The starting design is a 78-residue minibinder that lays a helix and a short strand against a β-sheet of pyruvate kinase from Pasteurella multocida. All structures and changes in binding described here are computed by a model, not measured.

Target sequence: MKPFDLEKALTGEPILTRDHQKGYVKFTIEENSKIKKLVGIVHNGCLTEVEEWLPSGNVLSDDTAPNDIIGMWEEQQPTVTLTLPAPIKTAHHNQEVFKRGNSTIIRFYFDANRDKHRKMLESGSLFYSEEDAQAWLDAMKNARR

Starting binder: GEEELAALEAILEAYRRDPEGTRRMFEEAFGPEMADILFVIGQKNPPSQAARLLRLLLEEAEENPNTKLRYSPRKSSN

This is the structural model for those sequences.
Amino acid sequence: MKPFDLEKALTGEPILTRDHQKGYVKFTIEENSKIKKLVGIVHNGCLTEVEEWLPSGNVLSDDTAPNDIIGMWEEQQPTVTLTLPAPIKTAHHNQEVFKRGNSTIIRFYFDANRDKHRKMLESGSLFYSEEDAQAWLDAMKNARR
Amino acid sequence: GEEELAALEAILEAYRRDPEGTRRMFEEAFGPEMADILFVIGQKNPPSQAARLLRLLLEEAEENPNTKLRYSPRKSSN
Repeated sequence: MKPFDLEKALTGEPILTRDHQKGYVKFTIEENSKIKKLVGIVHNGCLTEVEEWLPSGNVLSDDTAPNDIIGMWEEQQPTVTLTLPAPIKTAHHNQEVFKRGNSTIIRFYFDANRDKHRKMLESGSLFYSEEDAQAWLDAMKNARR
Repeated sequence: GEEELAALEAILEAYRRDPEGTRRMFEEAFGPEMADILFVIGQKNPPSQAARLLRLLLEEAEENPNTKLRYSPRKSSN
């Protein structure tokens, strides 16, 4: 959990509330060049609340509240876990190999004397079978959404 | 902008002078829930702060039209 940073919040970075909701500090109310209140919003599902906080991020001076700012919001990037055939690490000259293309599988014979073919091997883009290359193509097509 | 805030301040002043007429106009333009929020904002805040809050709420309504909006002022001083 990233600690509350008012400067970053005022640039538009989201904050995290005690109830684990996302919010934004939009502006401050100042007196004599001192911040007296923070004003912003909290997204509670289908409800958007306008909230006012003390400069500390607390809603109340003497108690806790659901909309207290407890830190900065961190976006969770969704991930998938895939089990895929490993690319080959070696190939001899004239070995039949398969490569994932953009929409098809490309079959060719490995030329150990061509720099392009050695680089494909080194980058992990070659397989001994069409099925193994196809598994990677299918996974890439499904992961693009 | 500053022009938008000045217009919102003028609306809030019109609300003070003619609450029922201004409320009806707001209900027709934005619906009864926003008109209720205008009432609370105008009662609980100085005009310039009320305009900033109203702008914030209108911007949120435009960006998130399917969300319900709420303003519940805390620590009212009387």

The binder's fourth helix covers a largely nonpolar patch that includes target Phe27, Ile29, Ile41 and Val50. Its strand, Lys68 to Arg70, pairs with the backbone of target Cys46, Thr48 and Val50, while binder Arg70, Tyr71 and Arg74 meet target Glu49, Glu52 and Glu51, respectively. Each variant mutates the best binder so far, called the reference, and is compared with it.

## Variant 1: position 45

What happens when asparagine 45 is changed to histidine?

Result: The mutation is predicted to be neutral. Loop residue Asn45 only grazes target Glu52, whereas histidine hydrogen-bonds to it. Binder Leu53 also gains contact with target Val39, but binder Thr67 loses its hydrogen bonds to target Cys46 and Thr48. These changes may cancel, and the starting design remains the reference.

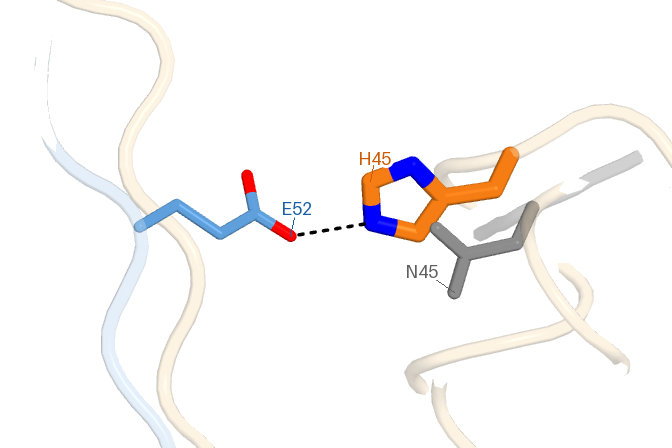
Asparagine 45 to histidine beside target Glu52, with the old side chain gray, the new one orange and the target blue. Only one of the repeated predictions is pictured each time, with dashes for its possible hydrogen bonds; only those that persist from model to model count as bonds in the text.

## Variant 2: positions 68 and 71

How does lysine 68 to leucine fare alongside tyrosine 71 to arginine?

Result: By the model, this variant is far less likely to bind. In the reference, Lys68 lies against target Leu47, and Tyr71 rests on target Val50 while hydrogen-bonding to Glu52. The variant cannot be placed reliably, so its contacts are unknown and neither mutation can be singled out.

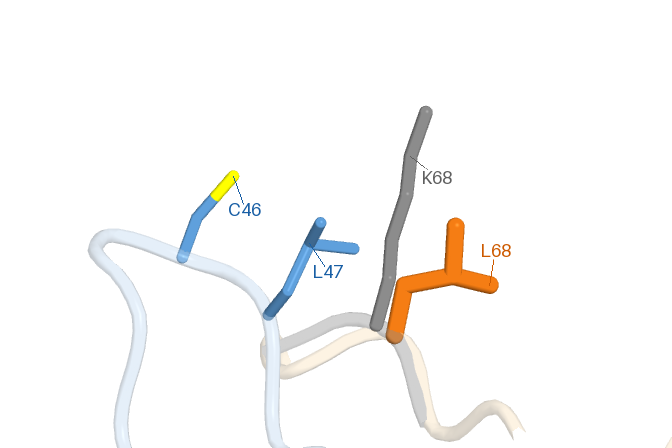
Lysine 68 to leucine, with target Cys46 and Leu47.

## Variant 3: positions 60 and 67

What about glutamate 60 to leucine with threonine 67 to tyrosine?

Result: The pair is predicted to be strongly deleterious. Glu60, on the fourth helix, touches target Ile41, and Thr67, just before the strand, hydrogen-bonds to target Thr48 and the Cys46 backbone. A bulky ring may fit poorly there, but with two mutations and no dependable pose, that is a guess.

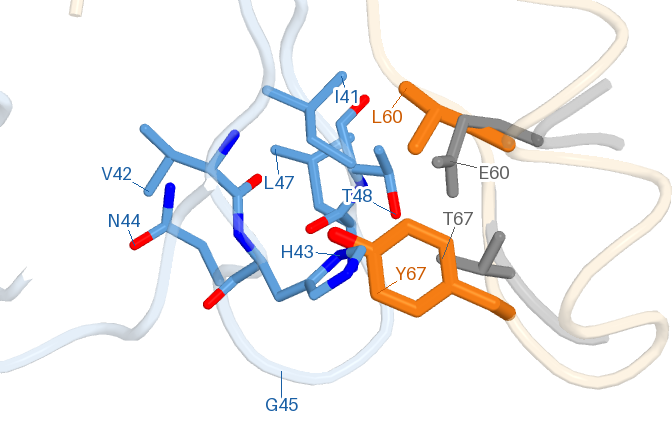
Threonine 67 to tyrosine and glutamate 60 to leucine, laid onto the reference pose near target Ile41, His43, Leu47 and Thr48.

## Variant 4: position 52

What is the effect of arginine 52 to valine?

Result: Binding becomes much less likely, by the model. Arg52 extends from the fourth helix to lie against target Phe27. Valine is shorter and less suited to helices, either of which might explain why the model no longer settles on a pose.

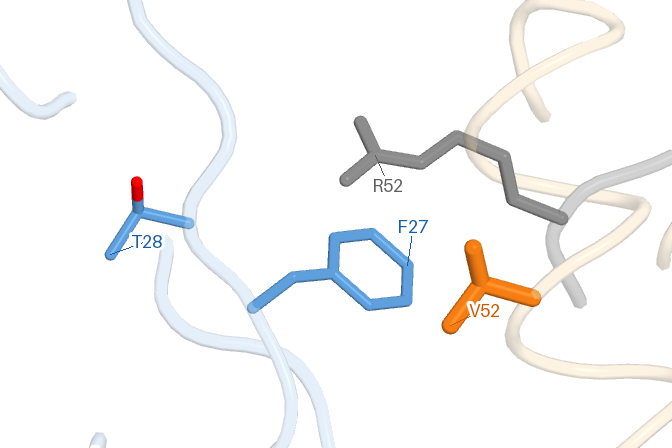
Arginine 52 to valine, next to target Phe27 and Thr28.

## Variant 5: positions 60 and 67

What if glutamate 60 to leucine is paired with threonine 67 to serine?

Result: This combination is predicted to be deleterious. Serine keeps a hydroxyl like the one Thr67 offers near target Thr48, and leucine could in principle still reach target Ile41. The placement is too uncertain to confirm either contact or to show which mutation is responsible.

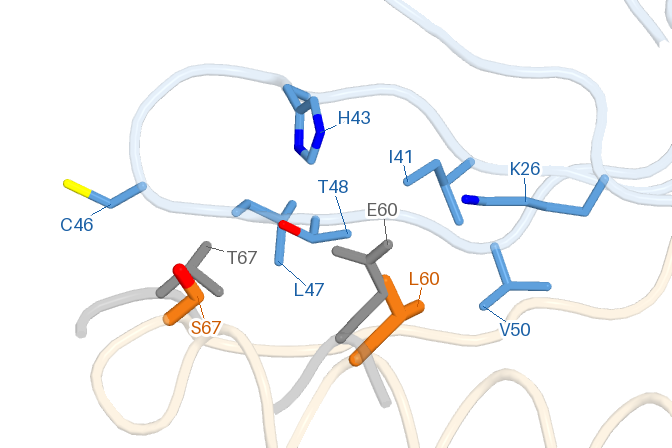
Glutamate 60 to leucine and threonine 67 to serine, with target residues including Ile41, Cys46 and Thr48.

## Variant 6: position 68

How does the strand respond to lysine 68 to glycine?

Result: The model rates the variant less likely to bind. Lys68 pairs through its backbone with target Cys46 and Thr48 and leans on Leu47. No clear pose emerges with glycine, which has no side chain to cover target Leu47 and probably loosens the strand.

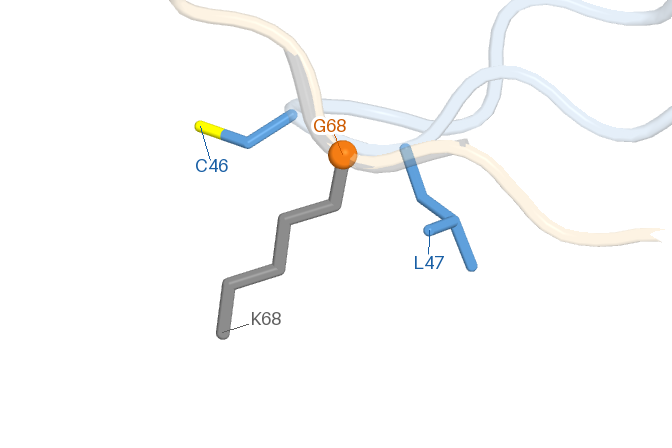
Lysine 68 to glycine, opposite target Cys46 and Leu47.

## Variant 7: position 69

What does leucine 69 to serine do?

Result: A strongly deleterious effect is predicted. Leu69 sits in the middle of the binder's strand, against target Thr48. Small, polar serine would plausibly give up that packing, although its own contacts cannot be assigned with confidence.

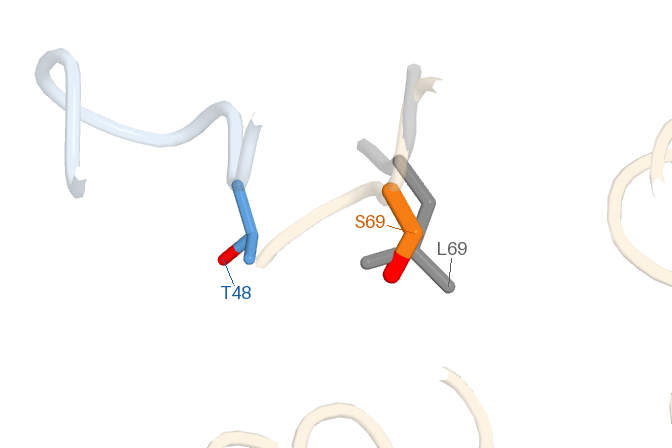
Leucine 69 to serine, beside target Thr48.

## Variant 8: positions 49 and 71

What follows from glutamine 49 to arginine plus tyrosine 71 to phenylalanine?

Result: Together they make the design far less likely to bind, by the model. Gln49 on the fourth helix touches target Ile29, and Tyr71 hydrogen-bonds to target Glu52. One mutation adds charge near a nonpolar residue and the other removes a hydroxyl, but this variant has no trustworthy pose and does not separate their effects.

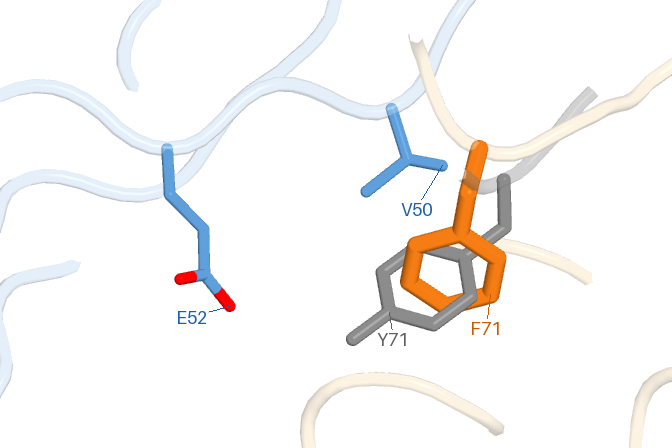
Tyrosine 71 to phenylalanine, with target Val50 and Glu52.

## Variant 9: positions 67 and 68

How do threonine 67 to glutamate and lysine 68 to glutamate fare together?

Result: The prediction is deleterious. The original residues meet target Cys46, Leu47 and Thr48 where the strand pairing begins. Added negative charge may be unwelcome along a target strand that carries Glu49, Glu51 and Glu52, though the new arrangement is unresolved.

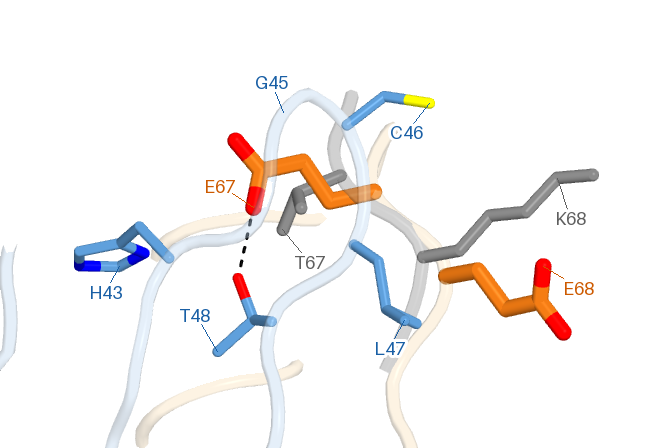
Threonine 67 to glutamate and lysine 68 to glutamate, near target His43 and Gly45 through Thr48.

## Variant 10: position 72

What comes of serine 72 to alanine?

Result: By the model, binding is about as likely as before. Loop residue Ser72 brushes target Val50, while alanine forms a backbone hydrogen bond with it. That bond brings no evident advantage, and the mutation is not kept.

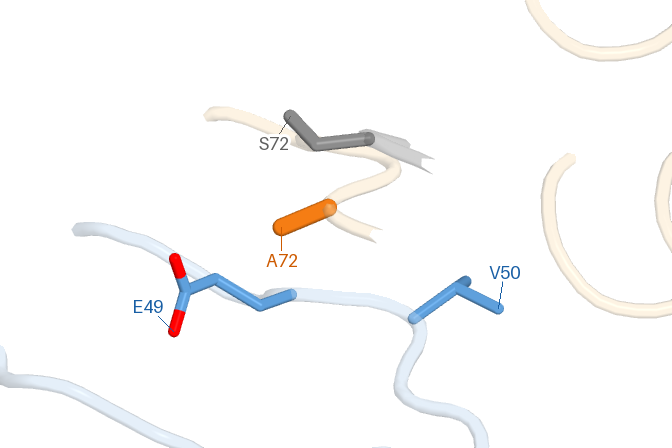
Serine 72 to alanine, alongside target Glu49 and Val50.

## Variant 11: position 60

What happens with glutamate 60 to methionine?

Result: The variant is less likely to bind, according to the model. Glu60 lies against target Ile41, a seemingly suitable neighbour for methionine, yet the variant finds no reliable position. The contacts do not explain this outcome.

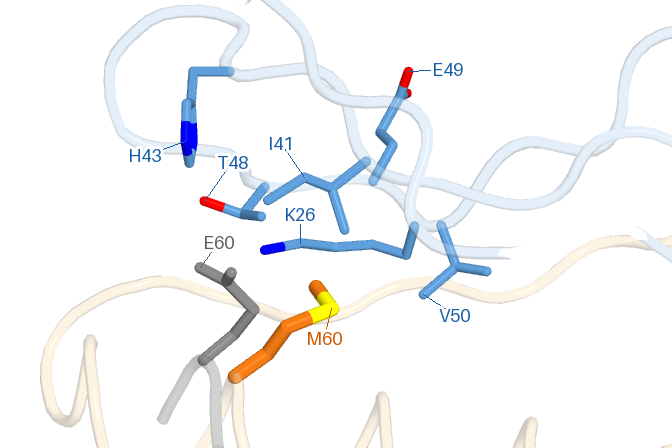
Glutamate 60 to methionine, among target residues including Lys26, Ile41, Thr48 and Val50.

## Variant 12: position 70

How does arginine 70 to leucine affect the design?

Result: It is predicted to be deleterious. Strand residue Arg70 pairs with the backbone of target Thr48 and Val50, rests on Leu47 and forms a salt bridge with Glu49. Leucine cannot make that bridge, a likely cost, though the pose is too doubtful to show what else changes.

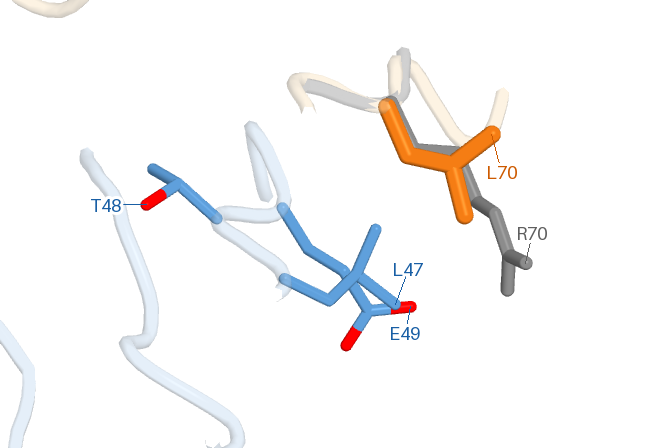
Arginine 70 to leucine, across from target Leu47, Thr48 and Glu49.

## Variant 13: position 71

What does tyrosine 71 to phenylalanine do by itself?

Result: The model finds binding far less likely. Phenylalanine retains the ring that covers target Val50 but lacks the hydroxyl for target Glu52, and the variant is not confidently placed. This suggests that the hydrogen bond matters, and its loss could suffice to explain variant 8.

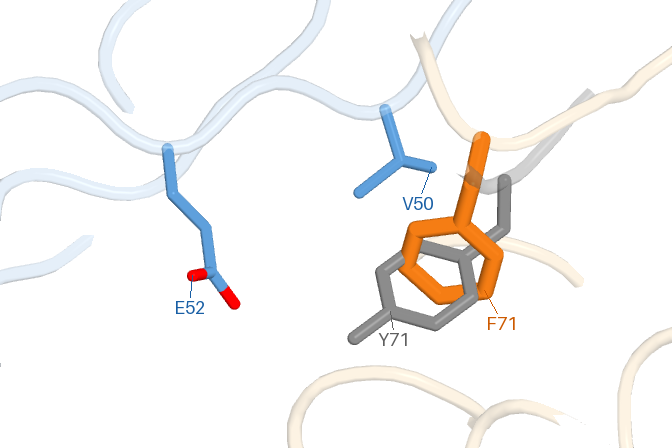
Tyrosine 71 to phenylalanine, by target Val50 and Glu52.

## Variant 14: positions 53 and 72

What about leucine 53 to isoleucine with serine 72 to arginine?

Result: The pair is predicted to be beneficial, and this variant becomes the reference. Where helix residue Leu53 presses on target Phe27, isoleucine lightly touches target Phe27, Ile29, Val39, Val50 and Glu52. Ser72 hardly reaches the target, but arginine lies against target Glu49 and Glu51, forms salt bridges with both and makes a backbone hydrogen bond to Val50.

Elsewhere, binder Asn45 gains a hydrogen bond to target Lys37, binder Arg74 settles against the same lysine, and binder Tyr71 adds packing with target Glu52. Charge pairing is an appealing explanation, but neither mutation is tested alone.

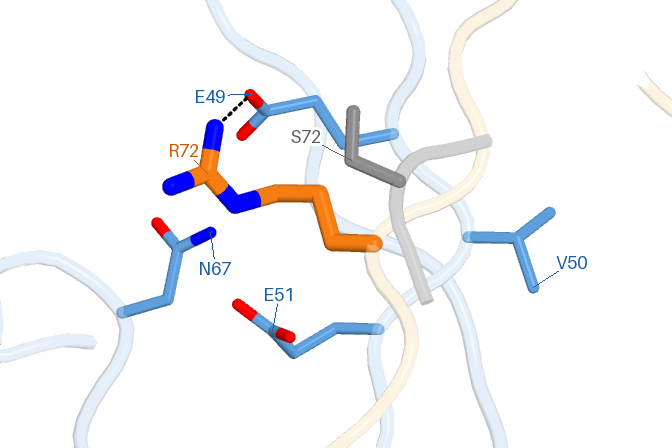
Serine 72 to arginine, with target Glu49, Val50, Glu51 and Asn67.

## Variant 15: position 60

How does glutamate 60 to leucine fare as a single mutation?

Result: By the model, the design is more likely to bind, and Leu60 is carried forward. Leucine keeps the contact with target Ile41, while binder Leu56 loses its contact with target Gly40. Leucine's branched, nonpolar shape may suit this spot, but being nonpolar seems insufficient, given methionine in variant 11. Variants 3 and 5 also contain Leu60, so their outcomes may reflect the Thr67 mutations or the earlier reference.

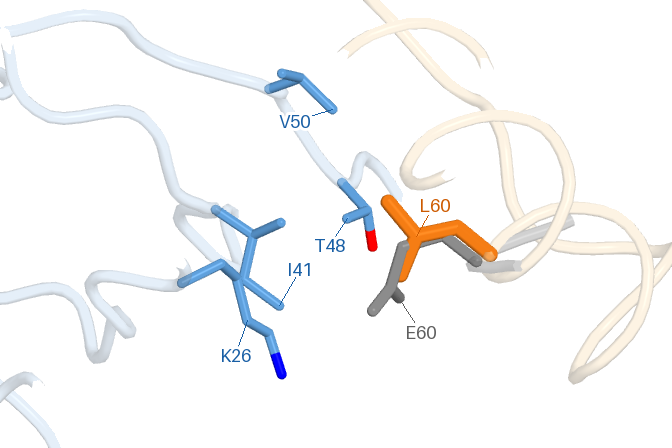
Glutamate 60 to leucine, near target Lys26, Ile41, Thr48 and Val50.

## Variant 16: position 45

What is the effect of asparagine 45 to leucine?

Result: A beneficial effect is predicted, and the mutation is kept. The binder trades its hydrogen bond to target Lys37 for packing against target Ile29 and Glu31, and the pose shifts. Binder Lys44 now lies against target Glu31, forms a salt bridge with it and makes a backbone hydrogen bond to target Asn32. Meanwhile, binder Arg52 loses a hydrogen bond to the target Thr28 backbone, and binder Arg72 loses its packing and salt bridge with target Glu49. The gain may owe as much to this rearrangement as to leucine's own contacts.

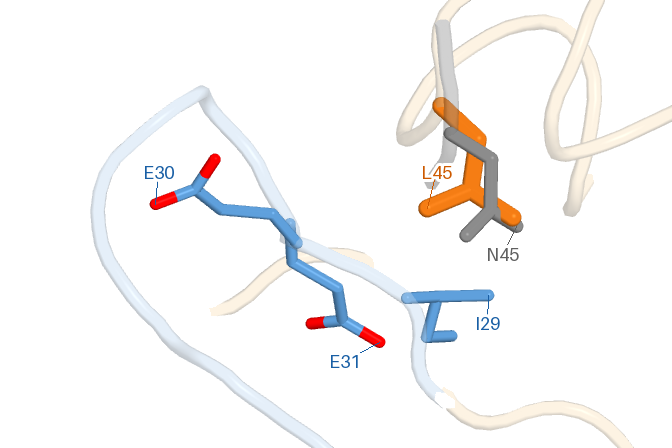
Asparagine 45 to leucine, with the old binder laid onto the new pose beside target Ile29, Glu30 and Glu31.

## The best design and what the target favors

Final binder: GEEELAALEAILEAYRRDPEGTRRMFEEAFGPEMADILFVIGQKLPPSQAARILRLLLELAEENPNTKLRYRPRKSSN

Variant 16 is the best overall, carrying Leu45, Ile53, Leu60 and Arg72. By the model, it is far more likely to bind than the starting design, and its interface is confidently predicted.

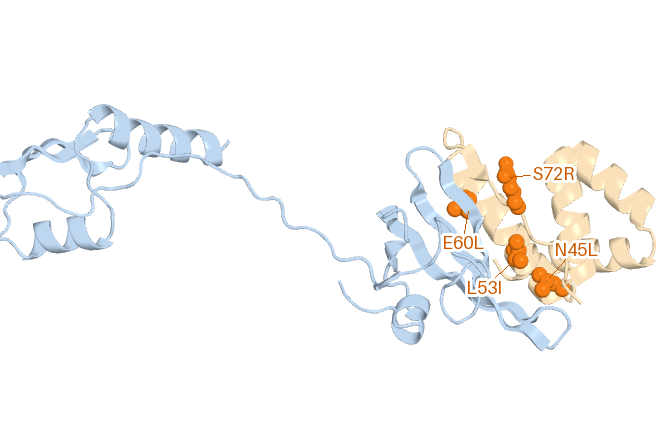
The final complex, with the target pale blue, the binder pale orange and side chains that differ from the start as orange spheres.

The predictions favor nonpolar cover for the target's sheet. Binder Leu45, Ile53, Leu56, Leu57 and Leu60 together meet target Phe27, Ile29, Val39, Ile41 and Val50, with the long binder Arg52 also against target Phe27. They favor keeping binder Lys68, Leu69 and Arg70 as a strand paired with the target's backbone.

Around this core, the target's glutamates appear to want positive charges or hydrogen-bond donors: binder Lys44 for Glu31 and Glu52, Arg70 for Glu49, Arg74 for Glu51, and the Tyr71 hydroxyl for Glu52. Binder Arg72 is retained, but its role in the shifted pose is uncertain.

In the binder, the predictions argue against removing the Tyr71 hydroxyl, putting glycine at 68 or serine at 69, and using valine at 52 or leucine at 70. Methionine at 60 is also disfavored, at least in the starting design.